Biochemist: The target is a GIY-YIG domain-containing protein from the Patescibacteria group, possibly just one domain of it: MEGCVYILNTANGNKYIGSTINIERRYNEHAAGKVFSTKNKLPVTLIAFRKFSDVREAAMWEKKYKRSHGQLERDLKKGILVLTPQSKLRPDALPAGQSPLGGARP

The starting design is a 90-residue minibinder: MIFRLELRLKIKGKPRTFVAEVHELQKGFFMVEVFLKDENGNERLLRVKFIEGASEEEAKREARKLFKKWFKKLKKETGVDVVPEDFKEN

This is the structural model for those sequences.
Amino acid sequence: MEGCVYILNTANGNKYIGSTINIERRYNEHAAGKVFSTKNKLPVTLIAFRKFSDVREAAMWEKKYKRSHGQLERDLKKGILVLTPQSKLRPDALPAGQSPLGGARP
Amino acid sequence: MIFRLELRLKIKGKPRTFVAEVHELQKGFFMVEVFLKDENGNERLLRVKFIEGASEEEAKREARKLFKKWFKKLKKETGVDVVPEDFKEN
């Protein structure tokens, strides 16, 4: 089963590192405030991800990047991870309210 | 960014910009983001979709579909006022 390691910027300027079998579903969950570890750090933006043919390998690399931010920074600079436009132009986080539109309310 | 739709709205009397953007992250691999901007420029991501093995036109078509779907969702749940002269594609 395929998997990804993914990197988010959070509202406080920190990076969040996770792994998943479905990055689309997981990023939507984070954005909607449905993930406990990031719900109080919204907005989040996806800055990079790395695909693996085996989700267990993604989980191992998640741990490696959590243990070594230096390794993550080197791999980001080397182009090993796919970068989003937000990785280069991410402003400081501003309050956006997580749940007001998670249920499509104003 | 290869494609952007935007529509200016009022949600409960407050100005908002409803946006869909298409980004090509790698050849044939696209990210579509749908979000709201408030009057101060703060962005609230409503939905993201990834599209693999696609042409630009396929990704744009998907962005239009997602834009329409989420606009209907907003309108159904919030009573959104639409300002027609502010719709843009590029």

Where do they meet?

Structural biologist: Binder strands 2, 3 and 4 lie against the target. Strand 4 runs along the target helix bearing I23, E24, Y27, N28 and A31, while strands 2 and 3 cover target F49, V82, T84 and P85. Every structure and binding outcome we discuss is a computational prediction, not a measurement.

Biochemist: What does R44->M do on binder strand 4?

Structural biologist: R44 only grazes target L42, yet the mutant scores far below the starting design. It has no reliable placement on the target, and so faint an original contact doesn't explain the loss.

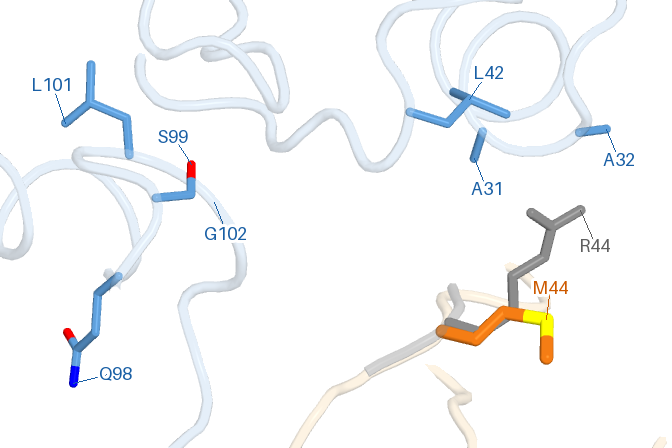
R44->M near target L42, Q98 and S99, with the old side chain gray, the new one orange and target residues blue. Only one of the repeated predictions is pictured each time, with dashes for its possible hydrogen bonds; some don't hold up in repeat predictions, and the text doesn't count them.

Biochemist: What about N42->R/E43->R on the same strand?

Structural biologist: N42 has no lasting contact, and E43 brushes target P43. The pair is predicted to strengthen binding and becomes the running best. The binder shifts, with R43 skimming target P43 and Q86 and R42 still lacking a steady partner. The added positive charge may matter, but neither mutation can be credited alone.

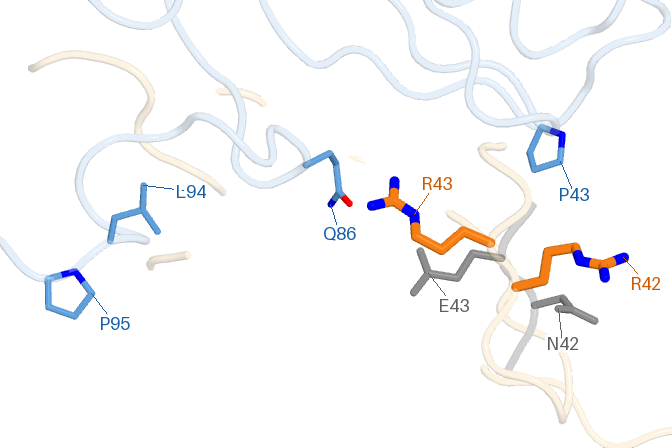
N42->R/E43->R with target P43, Q86, L94 and P95.

Biochemist: With those arginines carried forward, how does E33->L fare?

Structural biologist: E33, on strand 3, hydrogen-bonds to target Y27. Replacing it is expected to hurt. Leucine rests against target Q86 in a shifted pose, and binder M31 picks up target P85, but that packing apparently doesn't repay the lost hydrogen bond.

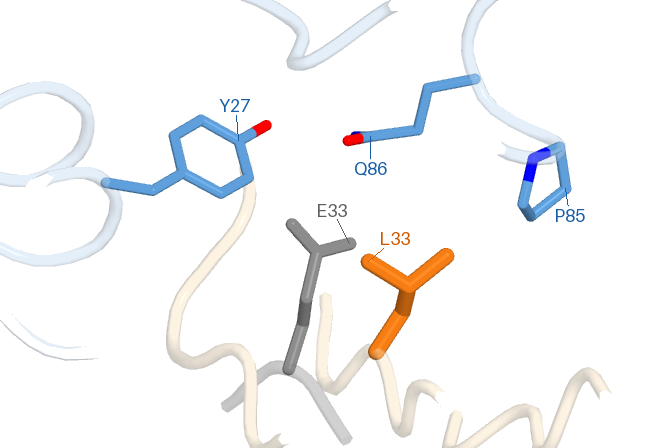
E33->L with target Y27, P85 and Q86.

Biochemist: And L45->F on strand 4?

Structural biologist: L45 sits against Y27 and A31 of the target helix. The mutant scores below the running best. Phenylalanine keeps both partners and adds target N28, but the binder moves, suggesting that the ring is too bulky for leucine's place.

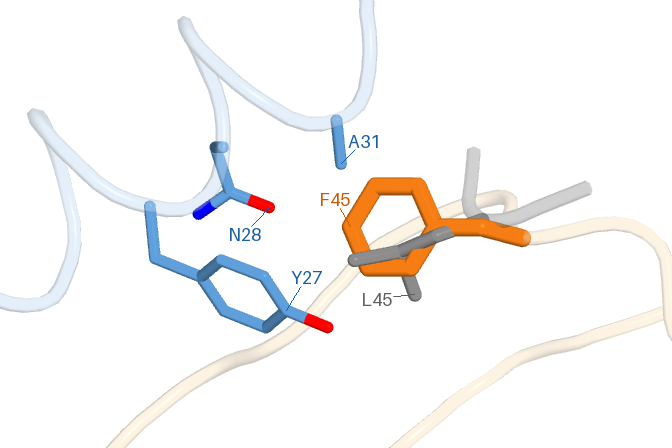
L45->F beside target Y27, N28 and A31.

Biochemist: What happens with M31->K on strand 3?

Structural biologist: M31 leans on target T84. The change is strongly disfavored by the calculation, which finds no convincing complex. Lysine has a similar reach, but its charge is probably costly to shield from water between the proteins.

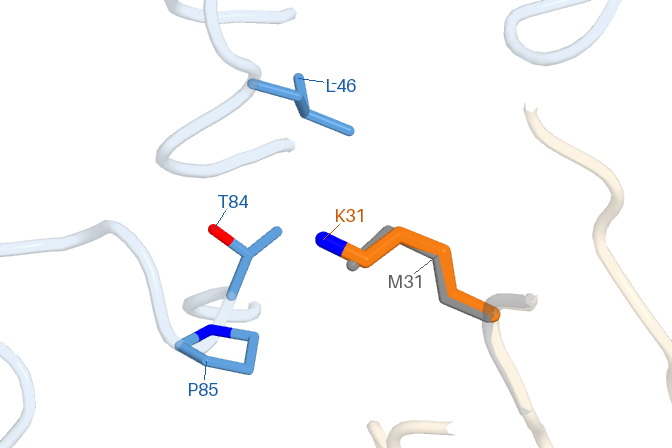
M31->K laid onto the earlier pose, near target L46, T84 and P85.

Biochemist: How about L45->M/V48->K, both on strand 4?

Structural biologist: L45 contacts target Y27 and A31; V48 also touches Y27 and makes a backbone hydrogen bond to target N28. Together the mutations are computed to be highly unfavorable. No dependable pose emerges. I suspect the charge entering a nonpolar patch, though methionine may contribute.

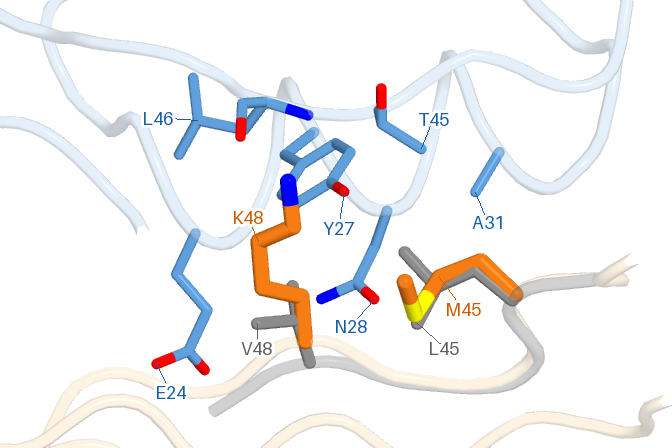
L45->M/V48->K overlaid on the earlier pose, with target Y27, N28 and A31.

Biochemist: Over on strand 2, what does H23->M do?

Structural biologist: H23 rests on target P85. This mutant scores about level with the running best and isn't kept. Methionine covers the same proline, so histidine seems dispensable. Elsewhere, binder E33 gains a hydrogen bond to target Q86, while binder K49 loses touch with target E24.

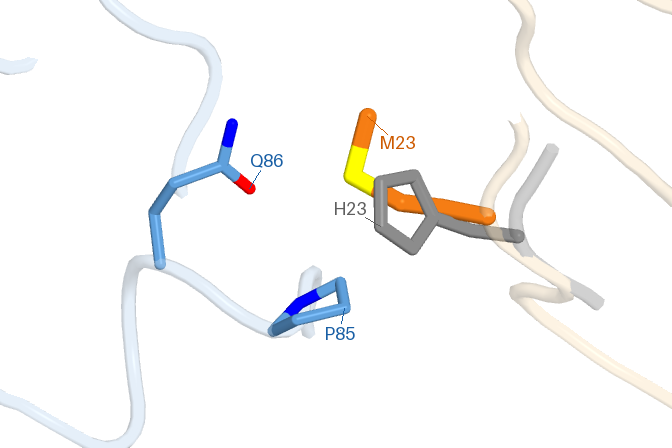
H23->M next to target P85 and Q86.

Biochemist: And L25->M/V48->K?

Structural biologist: L25, on strand 2, lies against target F49 and V82, while V48 meets target Y27 and N28. The combination is predicted to weaken binding greatly, leaving no trustworthy pose. Both mutants containing V48->K behave this way, which casts suspicion on the lysine without isolating it.

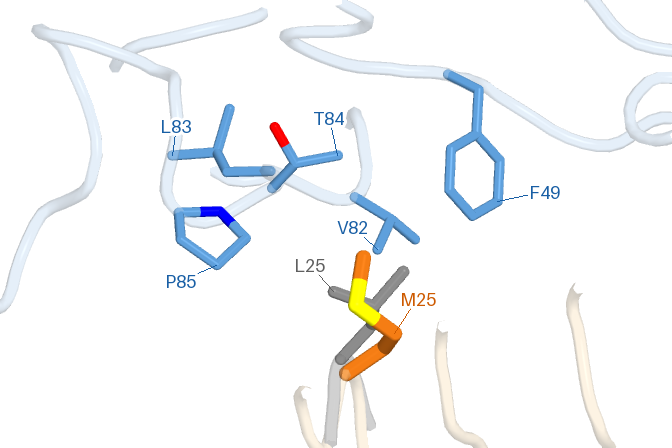
L25->M laid onto the earlier pose, near target F49 and V82.

Biochemist: What about two tryptophans on strand 4, F50->W/E52->W?

Structural biologist: F50 nestles against target I23, E24 and L46, with a backbone hydrogen bond to E24, and E52 forms a salt bridge with target K51. The mutant scores far below the running best. Its placement is uncertain; plausibly one tryptophan overfills the phenylalanine's space while the other removes a charge pair.

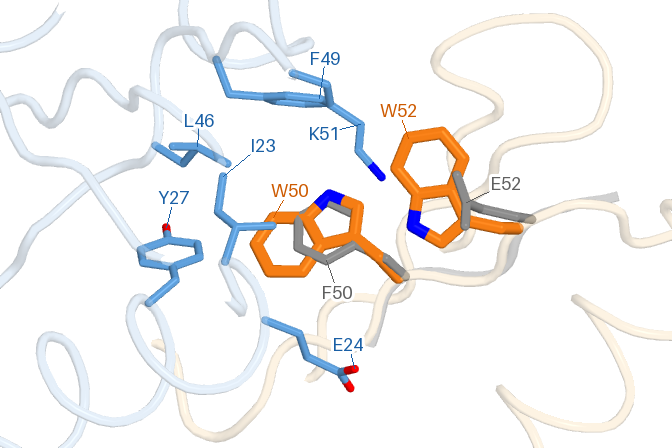
F50->W/E52->W with target I23, E24, L46 and K51.

Biochemist: How does the neighboring K49->H come out?

Structural biologist: K49 lies alongside target E24. The swap is disfavored by the calculation, even though histidine keeps that contact and adds a hydrogen bond to it, and binder E33 gains one to target Q86. Lysine's positive charge may suit the glutamate better than a mostly neutral ring does.

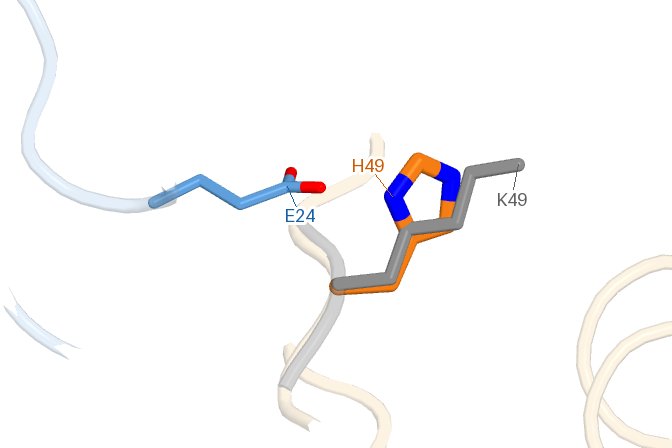
K49->H beside target E24.

Biochemist: What does E52->W do by itself?

Structural biologist: It replaces the glutamate paired with target K51, and is predicted to weaken binding. The pose shifts and tryptophan hardly reaches the lysine, so the lost salt bridge is the likely cost. The double mutant's steeper fall suggests that F50->W adds harm of its own there.

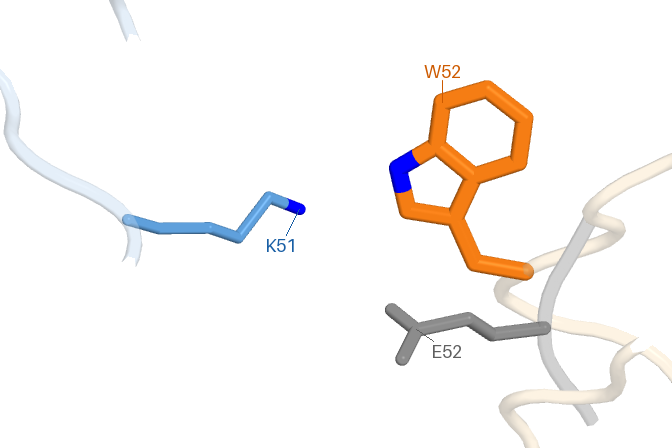
E52->W beside target K51.

Biochemist: And Q26->D/L45->K?

Structural biologist: Q26, on strand 2, touches target V82, and L45 covers target Y27 and A31. This pair is expected to hurt badly, with no well-defined complex. Each mutation puts a charge against a largely nonpolar surface, so either could be responsible.

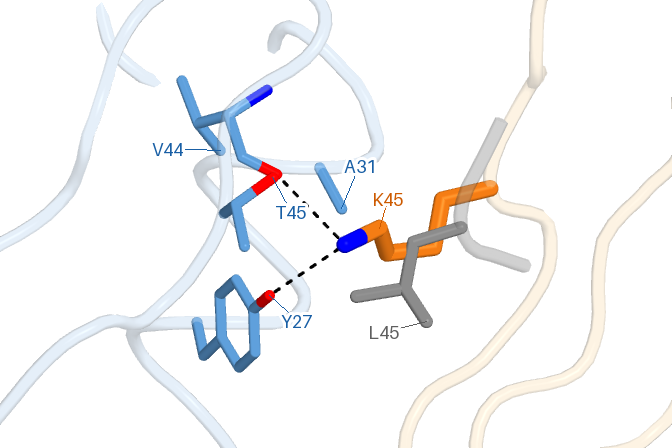
L45->K with target Y27, A31, V44 and T45.

Biochemist: What comes of R47->E/K49->V on strand 4?

Structural biologist: In the running best, R47 forms a salt bridge with target E24 and contacts target N28, while K49 also meets E24. The change is computed to be unfavorable. Binder E47 merely grazes N28, and V49 grazes E24. As the binder shifts, its R42 reaches target P43 and its R43 hydrogen-bonds to target Q86, but losing the positive charges around E24 probably outweighs both.

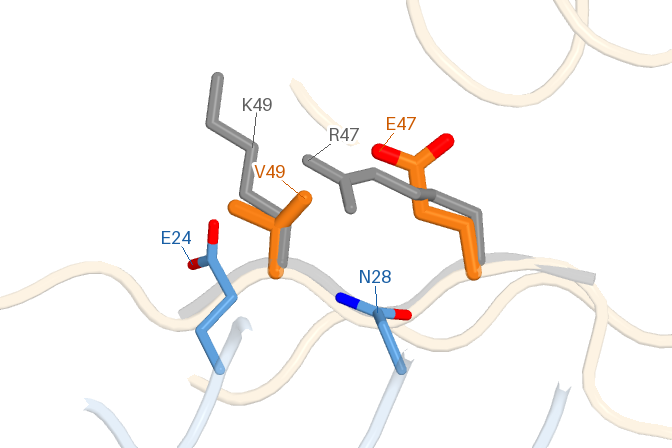
R47->E/K49->V near target E24 and N28, with the old binder laid onto the new pose.

Biochemist: How about E33->A/L45->F?

Structural biologist: Both original residues engage target Y27, E33 by a hydrogen bond and L45 by packing that extends to target A31. The calculation strongly disfavors this mutant and can't place it reliably. L45->F alone costs less, so removing the glutamate seems to compound the disturbance around the tyrosine.

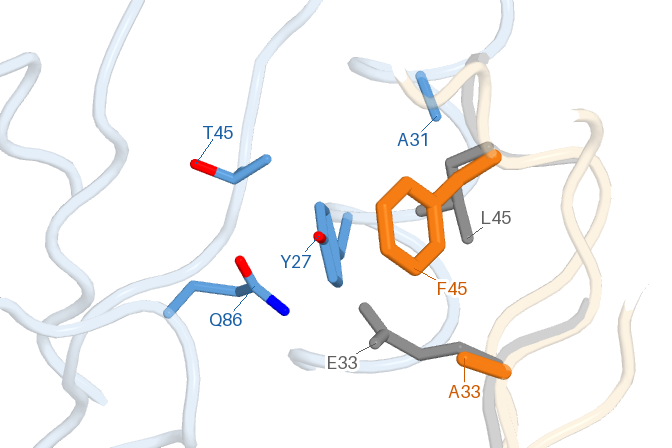
E33->A/L45->F overlaid on the earlier pose, with target Y27, A31 and Q86.

Biochemist: What does F29->D do on strand 3?

Structural biologist: F29 meets another aromatic ring, target F49. The mutant scores far below the running best and has no credible pose. Aspartate presumably removes the hydrophobic packing and leaves a charge facing the target's ring.

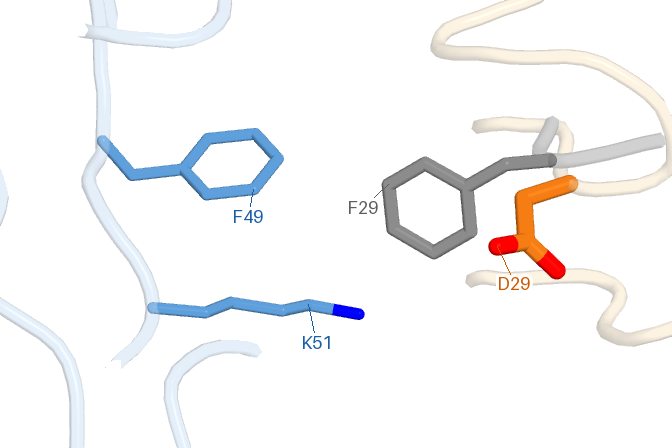
F29->D laid onto the earlier pose, near target F49 and K51.

Biochemist: And H23->N?

Structural biologist: That is again the histidine on target P85. Asparagine is favored by the calculation and joins the two arginines in the running best. It keeps the proline contact, while binder F29 gains target K51 and binder R42 gains target P43. A smaller side chain may let the sheet settle in a way that histidine and methionine don't.

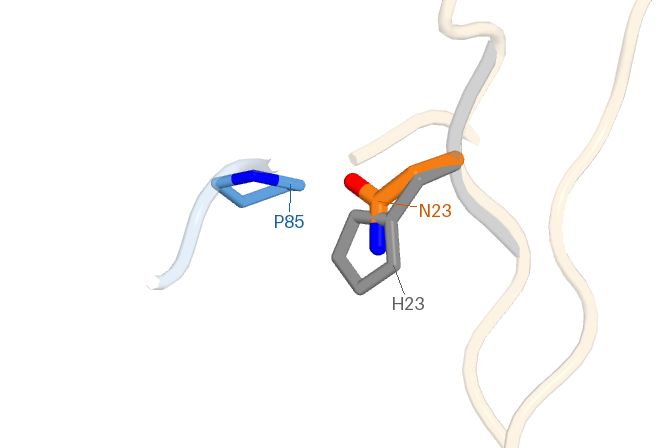
H23->N beside target P85.

Biochemist: On that background, what about F50->R?

Structural biologist: F50 is the ring against target I23, E24 and L46, its backbone bonded to E24. Arginine is computed to be very unfavorable, and no clear pose remains. Although it could in principle pair with the glutamate, it is probably a poor match for the isoleucine and leucine.

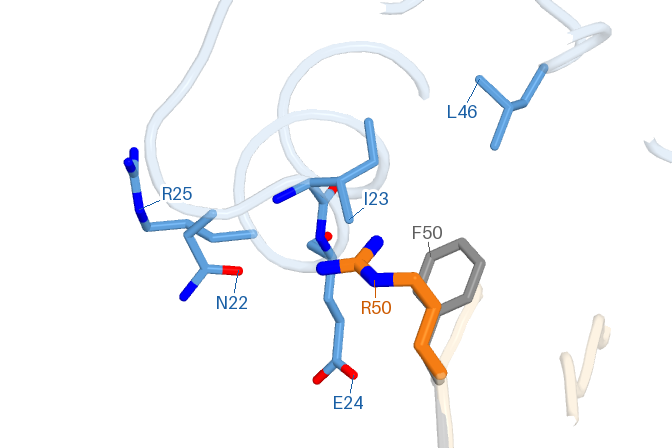
F50->R overlaid on the earlier pose, with target I23, E24 and L46.

Biochemist: How does R44->W fare?

Structural biologist: In the running best, R44 has no consistent target contact. Tryptophan is predicted to strengthen binding greatly, and it is carried forward. In a shifted pose, it packs against two target loop segments, L42 and P43 in one and G97, Q98, S99 and P100 in the other. Binder L25, L36 and N40 pick up target V82, P100 and L94 respectively, while binder F29 loses target K51. The broad, rigid ring plausibly bridges the loops as flexible arginine and methionine cannot.

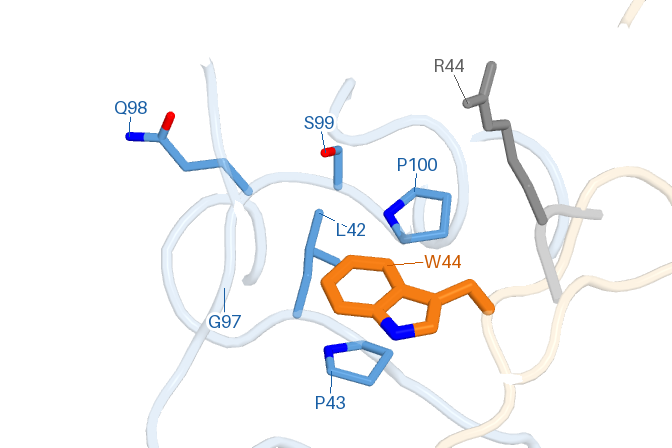
R44->W among target L42, P43, G97, Q98, S99 and P100.

Biochemist: What happens with L25->F on strand 2?

Structural biologist: L25 touches target F49 and V82. The mutation is expected to hurt. Phenylalanine retains both partners and binder E33 gains a hydrogen bond to target Q86, but binder F29 loses target F49. The larger ring may crowd out its neighbor.

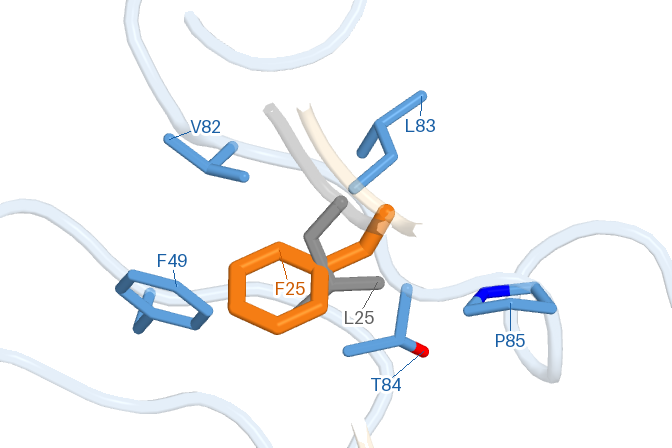
L25->F with target F49, V82 and T84.

Biochemist: Which design is best overall?

Structural biologist: The one carrying H23->N/N42->R/E43->R/R44->W, which scores far above the start and has a confidently predicted interface: MIFRLELRLKIKGKPRTFVAEVNELQKGFFMVEVFLKDENGRRWLLRVKFIEGASEEEAKREARKLFKKWFKKLKKETGVDVVPEDFKEN

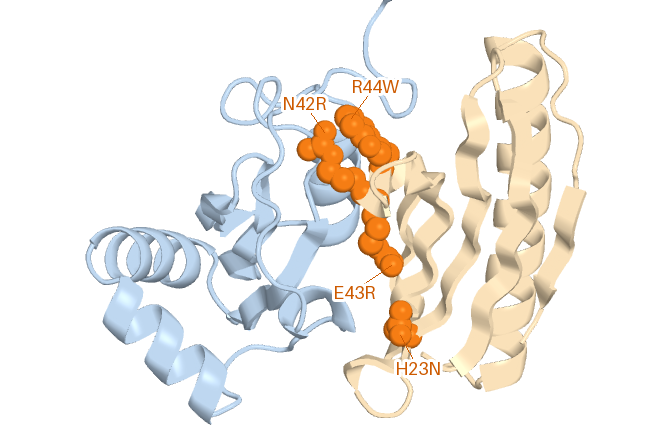
The whole final complex, with the target pale blue, the binder pale orange and side chains that differ from the start as orange spheres.

Biochemist: So what does this target want from a binder?

Structural biologist: The predictions favor a sheet that covers the target helix and reaches the adjoining loops. The clearest gain is tryptophan at binder position 44, between target P43 and P100. Arginines at 42 and 43 are favored as a pair: in the final model, R42 contacts target P43, D92 and L94 and hydrogen-bonds to the P95 backbone, while R43 meets target Q86. A compact asparagine at 23 suits target P85.

They also favor keeping closely fitted hydrophobic residues: binder L45 and V48 on target Y27, F50 on target I23, L25 and F29 on target F49, and M31 on target T84. Around these go complementary charges, with binder R47 and K49 by target E24 and binder E52 by target K51. Glutamate is preferred to the replacements tried at 33, although its bond to target Y27 isn't among the final contacts.

What the predictions argue against is putting charge into those hydrophobic positions, swapping leucine 25 or 45 for phenylalanine, breaking the charge pairs, or using methionine at 44. An extra contact isn't enough by itself, since several mutants gain a hydrogen bond and still score below the running best.